The binder, an antibody Fv, covers the N-terminal tail of a phage replication protein from Lactobacillales, the helix that follows it and neighbouring parts of the fold. All structures and effects on binding described here come from computation, not measurement, and may be mistaken.

Target sequence, possibly a single domain: MAITVKKELFMLALVTEPNVRKAYEKANISNNTAYKWLNDKEFQSAFTQFKREMMRATTARLQSHTTNAVDVLSKIMVDENAPANARVQSVRTILEYAYKGIELEDISERVERLERNLINDD

Starting Fv: VH: QVQLQESGAEVMKPGASVKISCKATGYTFTKYAMEWVKQRPGHGLEWIGEIDPDDGSAYYNEKFKGKATFTADTSSNTAYMQLSSLTSEDSAVYYCARFQFGNFYWGQGTTLTVSS VL: DIELTQSPATLSVTPGDSVSLSCRASQSVNDFLHWYQQKSHESPRLLIKYATQSVSGIPSRFSGSGSGTDFTLSINSVETEDFGMYFCQQLYDDVLTFGGGTKLEIK

Co-folded model of the target and the binder:
């Protein structure tokens, strides 16, 4: 099954609409066609790849929006006049976030090695 | 390396039918949809529809239902668009294009002139 | 059908200038708008997908913004290789449509 413009429109609608019915209505395809595609293995594989790509973009936007939050925490952390509990919470948040970042980087490197072993010729 | 070679220019009379061909090379024909696009001066680009060459299923823009018919021949790696009941409104350049996730790889275009 | 109106029709600039190309949809397409570049004698090239998402292999000077009905393609520090036609294209409902295009000329 080739991935067509209509199939891509349906994938987009599946990500943006609250349920399958609204998705196939938006893509202007029948119920029967929608579920035929949803049950097709090539469509499922393409949809998984599509969702991964959309998630990367969403993650990048979320990361850019959190920059100001880190700046606020850093200012509180070093402010000797701030309440002690606010300073402690800022330190804890920064350390937790840094460790989560290291953990995600390690996981990402492991996933990249596994994906390289599953060669994709596209 | 991807190449889409369309058939040559056509001059047709009103009421006739024409079949435009699009021969694909440089890729696996059945892996990608073939799109068809119409361009008239002052009207920009209009998407006519598409065919999945793997199973022959086609989707048509409502404006072109009954006007355009798509087929694909996997033995010759050639997609076809037939336009029926030609009128002067059908005079245009017609492109085939290969679709790949938000990207189009275009043929050179086929000029169709319908004159009385 | 969703109509896409691009402005200006032609934009003449000096290399190094920063420019913005406009695309307006007749109804909301949310983020499902894509930008293409077409140089003379070349196939269209995808520049930006889903209004704002970068495309692998496209220079970082190209960026997209907007949502809903008003979209902008920005080119920071135009290079001589950037001249050509720029199209927006919506992929939101059952009918794919294109904008009329903006011609970018190097002054």
């Amino acid at each position: 099954m080739a991935i067509t413009v209509k199939k891509e429109l349906f994938m987009l609608a599946l990500v943006t609409e609250p349920n399958v019915r609204k998705a196939y209505e938006k893509a202007n395809i029948s119920n029967n066609t929608a579920y035929k595609w949803l049950n097709d293995k090539e469509f499922q594989s393409a949809f998984t790849q599509f969702k991964r790509e959309m998630m990367r973009a969403t993650t990048a936007r979320l990361q850019s929006h959190t920059t100001n939050a880190v700046d606020v925490l850093s200012k509180i952390m070093v402010d000797e006049n701030a309440p002690a509990n606010a300073r402690v919470q800022s330190v804890r948040t920064i350390l937790e976030y840094a460790y989560k970042g290291i953990e995600l980087e390690d996981i990402s490197e492991r996933v990249e090695r596994l994906e390289r072993n599953l060669i994709n010729d596209d | 390396q991807v190449q889409l070679q369309e058939s040559g220019a056509e001059v047709m009379k009103p009421g006739a039918s024409v079949k435009i061909s699009c021969k694909a090379t440089g890729y696996t024909f059945t892996k990608y949809a073939m799109e068809w696009v119409k361009q008239r001066p002052g009207h920009g680009l209009e998407w006519i529809g598409e065919i999945d060459p793997d199973d022959g299923s086609a989707y048509y823009n409502e404006k072109f239902k009954g006007k355009a018919t798509f087929t694909a021949d996997t033995s010759s790696n050639t997609a076809y668009m037939q336009l029926s009941s030609l009128t002067s409104e059908d005079s245009a350049v017609y492109y085939c294009a290969r679709f790949q996730f938000g990207n189009f790889y275009w043929g050179q275009g086929t000029t169709l002139t319908v004159s009385s | 059908d969703i109509e896409l109106t691009q402005s200006p029709a032609t934009l003449s600039v000096t290399p190094g200038d920063s420019v913005s190309l406009s695309c307006r949809a007749s109804q909301s397409v949310n983020d499902f708008l894509h930008w293409y570049q077409q140089k003379s004698h070349e196939s269209p090239r995808l520049l930006i997908k889903y209004a704002t998402q970068s495309v692998s292999g496209i220079p970082s000077r190209f960026s997209g913004s907007g949502s809903g009905t008003d979209f902008t393609l920005s080119i920071n520090s135009v290079e001589t290789e950037d001249f050509g036609m720029y199209f927006c294209q919506q992929l939101y409902d059952d009918v794919l449509t294109f904008g009329g295009g903006t011609k970018l000329e190097i002054k």

Numbering is sequential along each chain. Binder residues are labelled heavy-chain or light-chain, and all others belong to the target. Each trial is compared with the parent, the best design so far, which stays unchanged unless a variant replaces it.

Trial 1 combines light-chain F32→D and D93→V, and predicted binding is weaker. In the parent, the CDR-L1 phenylalanine rests against L12, while the CDR-L3 aspartate only grazes L9 and K26. The variant cannot be placed reliably. A charge beside L12 is a plausible cost, though either mutation could be responsible.

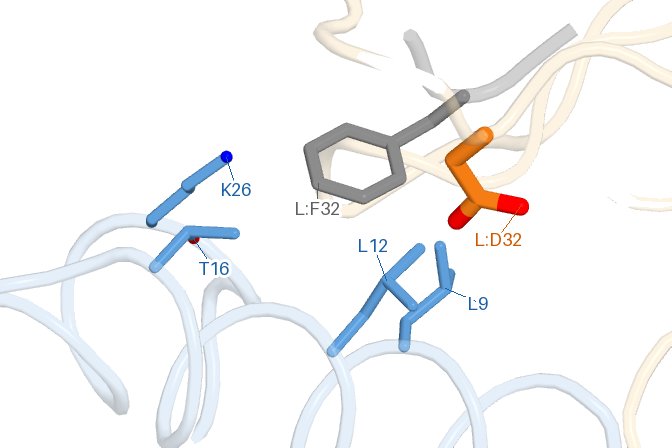
Light-chain F32→D laid onto the parent's pose near L9, L12, T16 and K26, with the old side chain gray, the new one orange and target residues blue. These views use one predicted model apiece and draw its polar contacts as dashes; the description keeps to bonds found in a majority of the models.

In trial 2, heavy-chain D54→S and light-chain Y92→W are predicted to be tolerated, with no clear change. The CDR-H2 serine gives up the aspartate's hydrogen bond to the M1 backbone but removes a negative charge near E42. The CDR-L3 tryptophan keeps the K26 contact and also reaches L12 and T16. Gains and losses may cancel, and the parent stays.

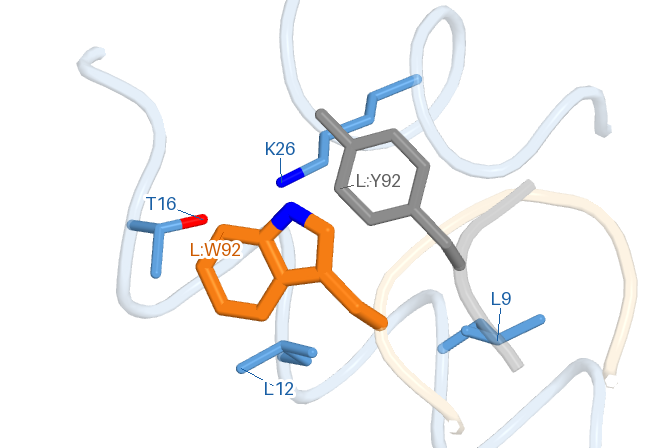
Light-chain Y92→W with L9, L12, T16 and K26.

Trial 3 pairs heavy-chain Y32→F with light-chain L91→Q, and the modelled interface deteriorates sharply. The CDR-H1 tyrosine only brushes A2 and D122, whereas the CDR-L3 leucine sits against E8 and L9. With no dependable pose for the variant, the cause is uncertain, but a polar amide probably suits that helix face poorly.

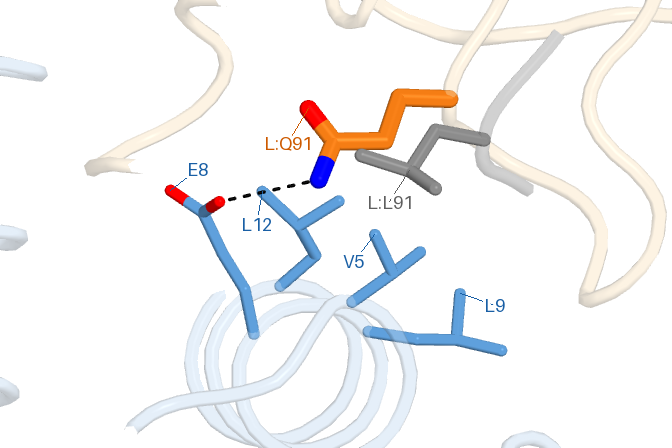
Light-chain L91→Q with V5, E8, L9 and L12.

Light-chain D93→W, in trial 4, is expected to enhance affinity. The aspartate hardly engaged the target, but the indole lies against K26, whose long aliphatic stem suits a flat ring. Light-chain Y92 gains a backbone hydrogen bond to K26, and light-chain D94 gains contact with L9 while losing its hydrogen bond to N28. This variant becomes the parent.

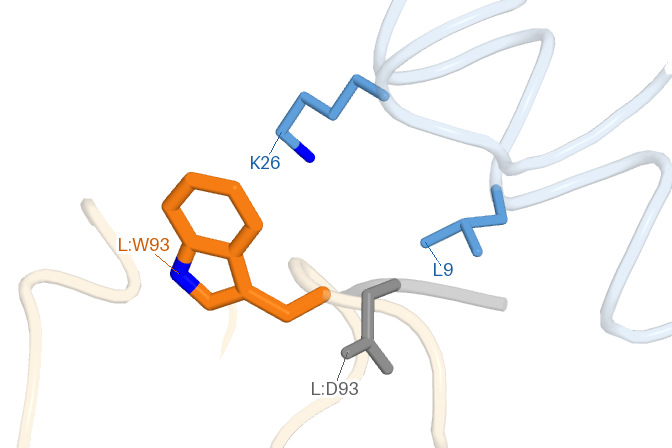
Light-chain D93→W with L9 and K26.

Trial 5 makes heavy-chain D52→N and F99→Y, which together are predicted to diminish binding. In CDR-H2, the asparagine touches T4 but loses the aspartate's salt bridge with K7 and hydrogen bond to the A2 backbone. In CDR-H3, the tyrosine hydrogen-bonds to E8 but leaves T4. Heavy-chain D54 also releases M1, so a looser hold on the tail may be the cause.

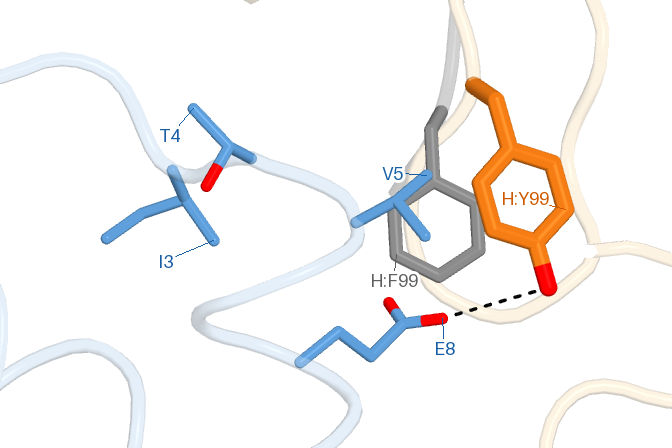
Heavy-chain F99→Y with I3, T4, V5 and E8.

With heavy-chain A33→Y and D54→S in trial 6, predicted binding is weaker. The small CDR-H1 alanine fits against T4. The tyrosine meets I3 instead, the serine makes no lasting contact, and the Fv adopts a different pose. The ring may be too bulky for the space beside the tail.

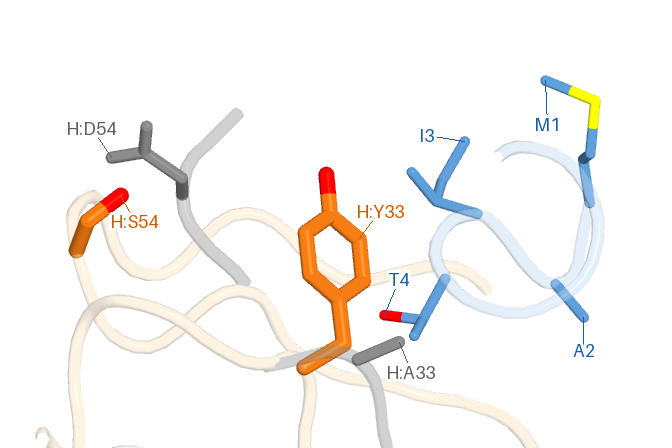
Heavy-chain A33→Y and D54→S with M1, A2, I3 and T4.

Trial 7, heavy-chain D54→L with F99→L, is expected to reduce affinity. The first leucine cannot hydrogen-bond to the M1 backbone as the aspartate did. The second keeps only E8 from the phenylalanine's footprint on T4, V5 and E8. Salt bridges to K7 and E42 also disappear, and the cost cannot be divided between the mutations.

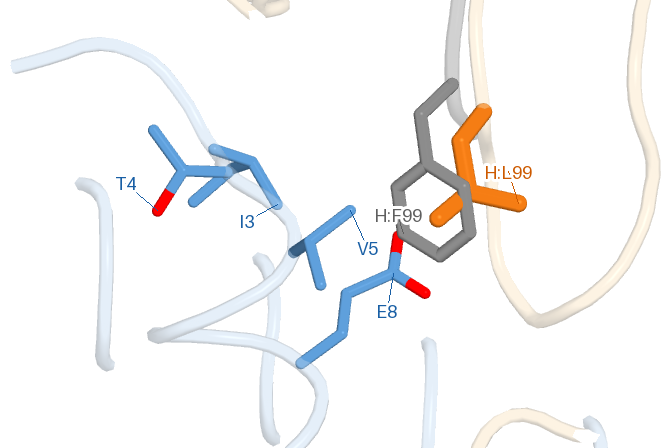
Heavy-chain F99→L with I3, T4, V5 and E8.

Trial 8 introduces heavy-chain Y59→M, and the modelled interface deteriorates. Both side chains lie against K6 from CDR-H2, and light-chain D94 loses contact with L9. The contacts explain little, although a rigid ring may support the lysine better than flexible methionine.

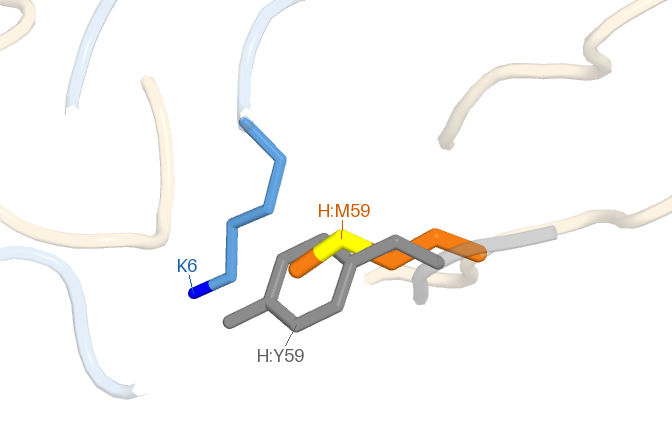
Heavy-chain Y59→M with K6.

Heavy-chain A33→F and D54→L, in trial 9, are predicted to be severely damaging. They replace the alanine against T4 and the aspartate bonded to M1, and no trustworthy pose emerges. Crowding by a ring at heavy-chain position 33 would fit trial 6, though both trials also alter position 54.

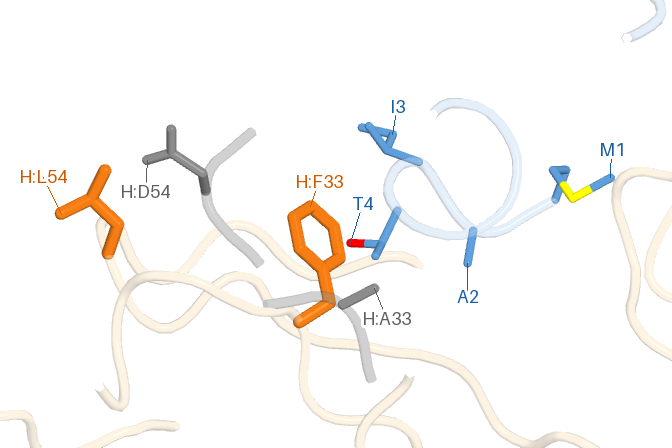
Heavy-chain A33→F and D54→L with M1, A2, I3 and T4.

In trial 10, heavy-chain K31→V is predicted to diminish binding. This CDR-H1 lysine forms a salt bridge with E42 in the parent, whereas the valine offers a main-chain hydrogen bond with I3. Light-chain D94 also loses its K6 salt bridge and L9 contact. The new bond apparently does not repay these losses.

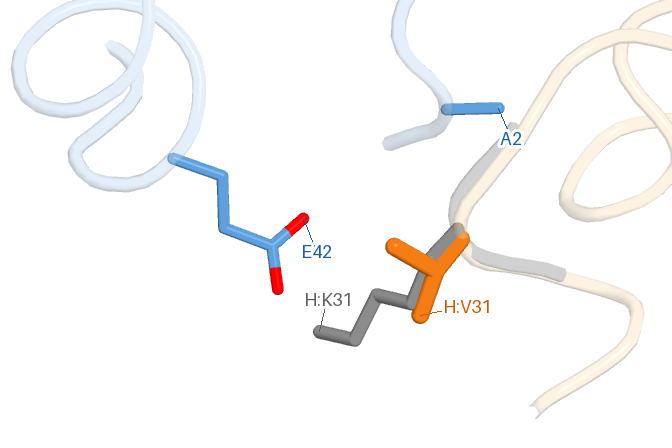
Heavy-chain K31→V with A2 and E42.

Trial 11 brings heavy-chain A33→Q and light-chain L91→R, and predicted binding is far weaker. In the parent, the alanine adjoins T4 and the leucine nestles among V5, E8 and L9. The variant has no reliable placement. Long polar side chains probably fit these close quarters badly, even with E8 available to pair with arginine.

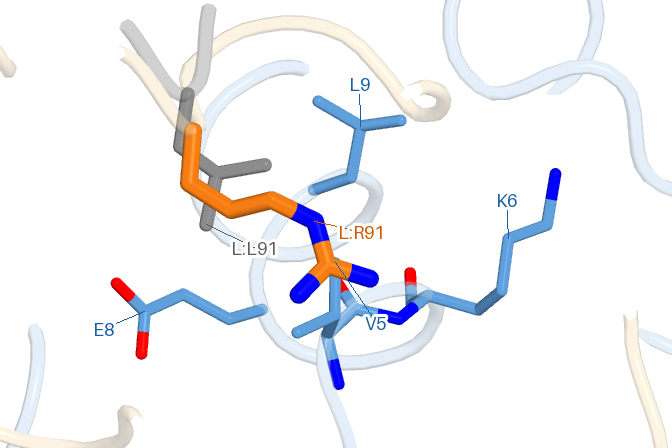
Light-chain L91→R laid onto the parent's pose near V5, K6, E8 and L9.

With heavy-chain F101→L and light-chain Q53→M in trial 12, the modelled interface improves. The CDR-H3 leucine leaves A46 but preserves contact with Q49 and F50 and the backbone hydrogen bond to E8. The CDR-L2 methionine settles against R56 and A57, which the glutamine only skimmed, plausibly because it suits the arginine's stem and the alanine's methyl group. Light-chain F32 reaches T16 and the light-chain G66 backbone bonds to R61, while the E42 salt bridge is lost. Both mutations carry forward, their separate contributions unknown.

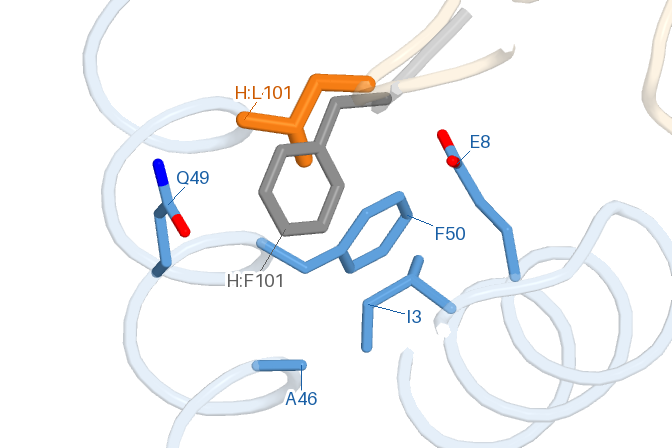
Heavy-chain F101→L with I3, E8, A46, Q49 and F50.

Light-chain W93→I, in trial 13, is expected to reduce affinity. Isoleucine still touches K26, but light-chain Y92 loses its backbone bond to that residue and light-chain D94 loses its salt bridge with K6. Together with trial 4, this suggests that the broad indole positions CDR-L3 in a way that hydrophobicity alone does not.

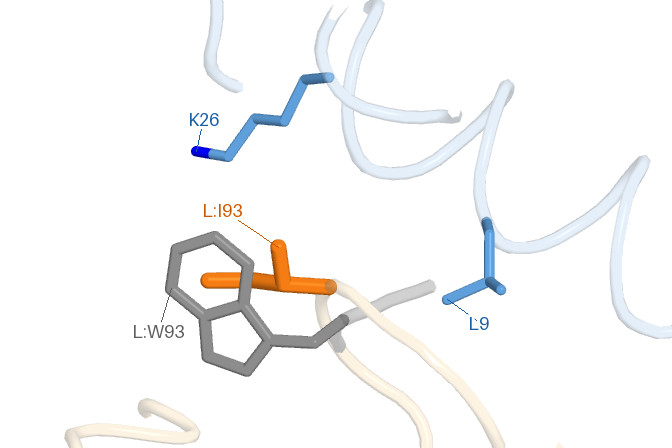
Light-chain W93→I with L9 and K26.

Trial 14 makes heavy-chain F99→S, and predicted binding is much weaker. Serine scarcely reaches V5 and E8, which the ring covered, and heavy-chain K31 and A33 lose their main-chain hydrogen bonds with I3. The phenylalanine seems both to fill space against the helix and to steady the adjoining tail.

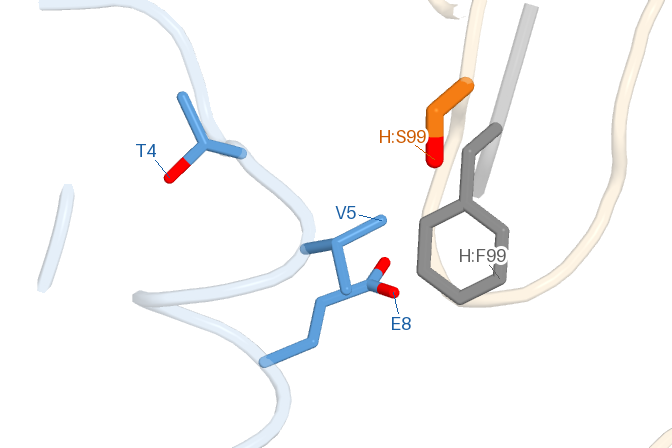
Heavy-chain F99→S with T4, V5 and E8.

In trial 15, heavy-chain D52→P and light-chain D31→I are predicted to boost binding. Proline rests against T4, giving up the aspartate's bonds to A2 and K7, and heavy-chain D54 shifts its hydrogen bond from the M1 backbone to that of A2. The CDR-L1 isoleucine gives up a salt bridge with R61 and makes only glancing contact. The contacts do not readily explain the gain, though proline may stiffen CDR-H2 in a useful shape. The pair enters the parent.

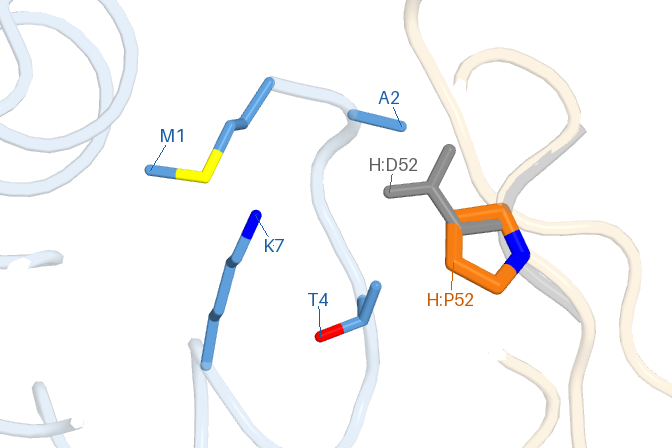
Heavy-chain D52→P with M1, A2, T4 and K7.

Trial 16 combines heavy-chain E35→K and D54→E, leaving predicted binding about the same. The lysine largely withdraws from V5, and the longer glutamate loses the A2 hydrogen bond. Contacts with K6 lapse, but new ones from CDR-H3 to I3, E8 and A46 may compensate. Neither mutation is kept.

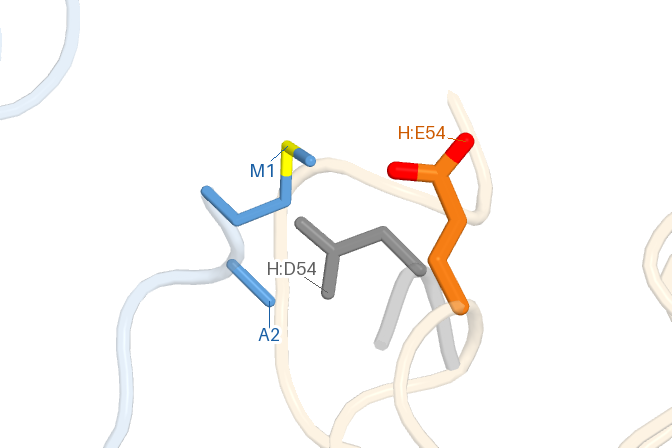
Heavy-chain D54→E with M1 and A2.

Heavy-chain Y32→L and P52→D, in trial 17, are predicted to be damaging. The restored aspartate regains its bonds to A2 and K7, but the leucine loses the tyrosine's contact with I3. The main-chain bonds from heavy-chain K31 and A33 to I3 also vanish. This pairing with the tail may matter more than the recovered salt bridge.

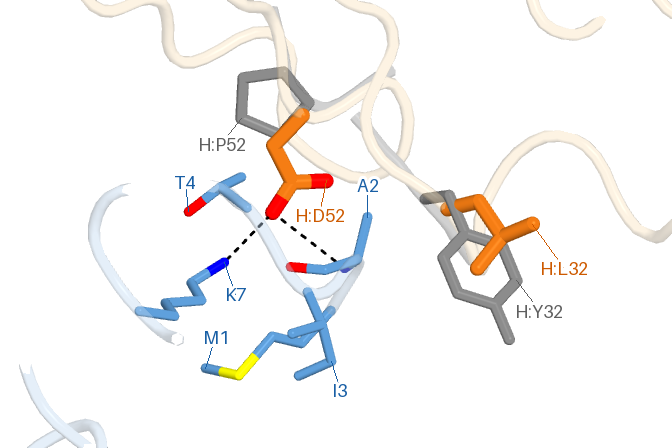
Heavy-chain P52→D and Y32→L with M1, A2, I3, T4 and K7.

The best design overall comes from trial 15 and carries heavy-chain D52→P and F101→L with light-chain D31→I, Q53→M and D93→W. Its predicted binding is far stronger than that of the starting Fv, and its interface is modelled with moderate confidence.

Final Fv: VH: QVQLQESGAEVMKPGASVKISCKATGYTFTKYAMEWVKQRPGHGLEWIGEIPPDDGSAYYNEKFKGKATFTADTSSNTAYMQLSSLTSEDSAVYYCARFQLGNFYWGQGTTLTVSS VL: DIELTQSPATLSVTPGDSVSLSCRASQSVNIFLHWYQQKSHESPRLLIKYATMSVSGIPSRFSGSGSGTDFTLSINSVETEDFGMYFCQQLYWDVLTFGGGTKLEIK

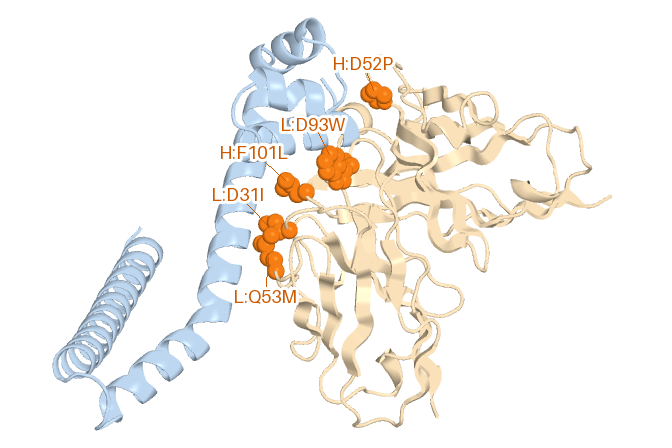
The final complex, with the target pale blue, the binder pale orange and side chains that differ from the start as orange spheres.

The predictions favor a binder that pairs its backbone with I3 and fits closely around T4, V5, E8 and L9. The clearest side-chain preferences, each tested alone, are phenylalanine at heavy-chain 99 against V5 and E8, tryptophan at light-chain 93 against K26, tyrosine at heavy-chain 59 against K6, and lysine over valine at heavy-chain 31.

Paired mutations give less certain support to alanine at heavy-chain 33, tyrosine at heavy-chain 32 and proline at heavy-chain 52 along the tail, and to nonpolar residues at light-chain 91 and 32 facing L9 and L12. They also favor leucine at heavy-chain 101 with methionine at light-chain 53, covering the helix from Q49 to A57. Heavy-chain 54 appears more permissive.

The predictions argue against bulk at heavy-chain 33, polar or charged groups at light-chain 91 and 32, and shrinking the rings at heavy-chain 99 and light-chain 93. Salt bridges to K7 and R61 appear dispensable, and close nonpolar fit with backbone hydrogen bonding seems the better guide on this surface.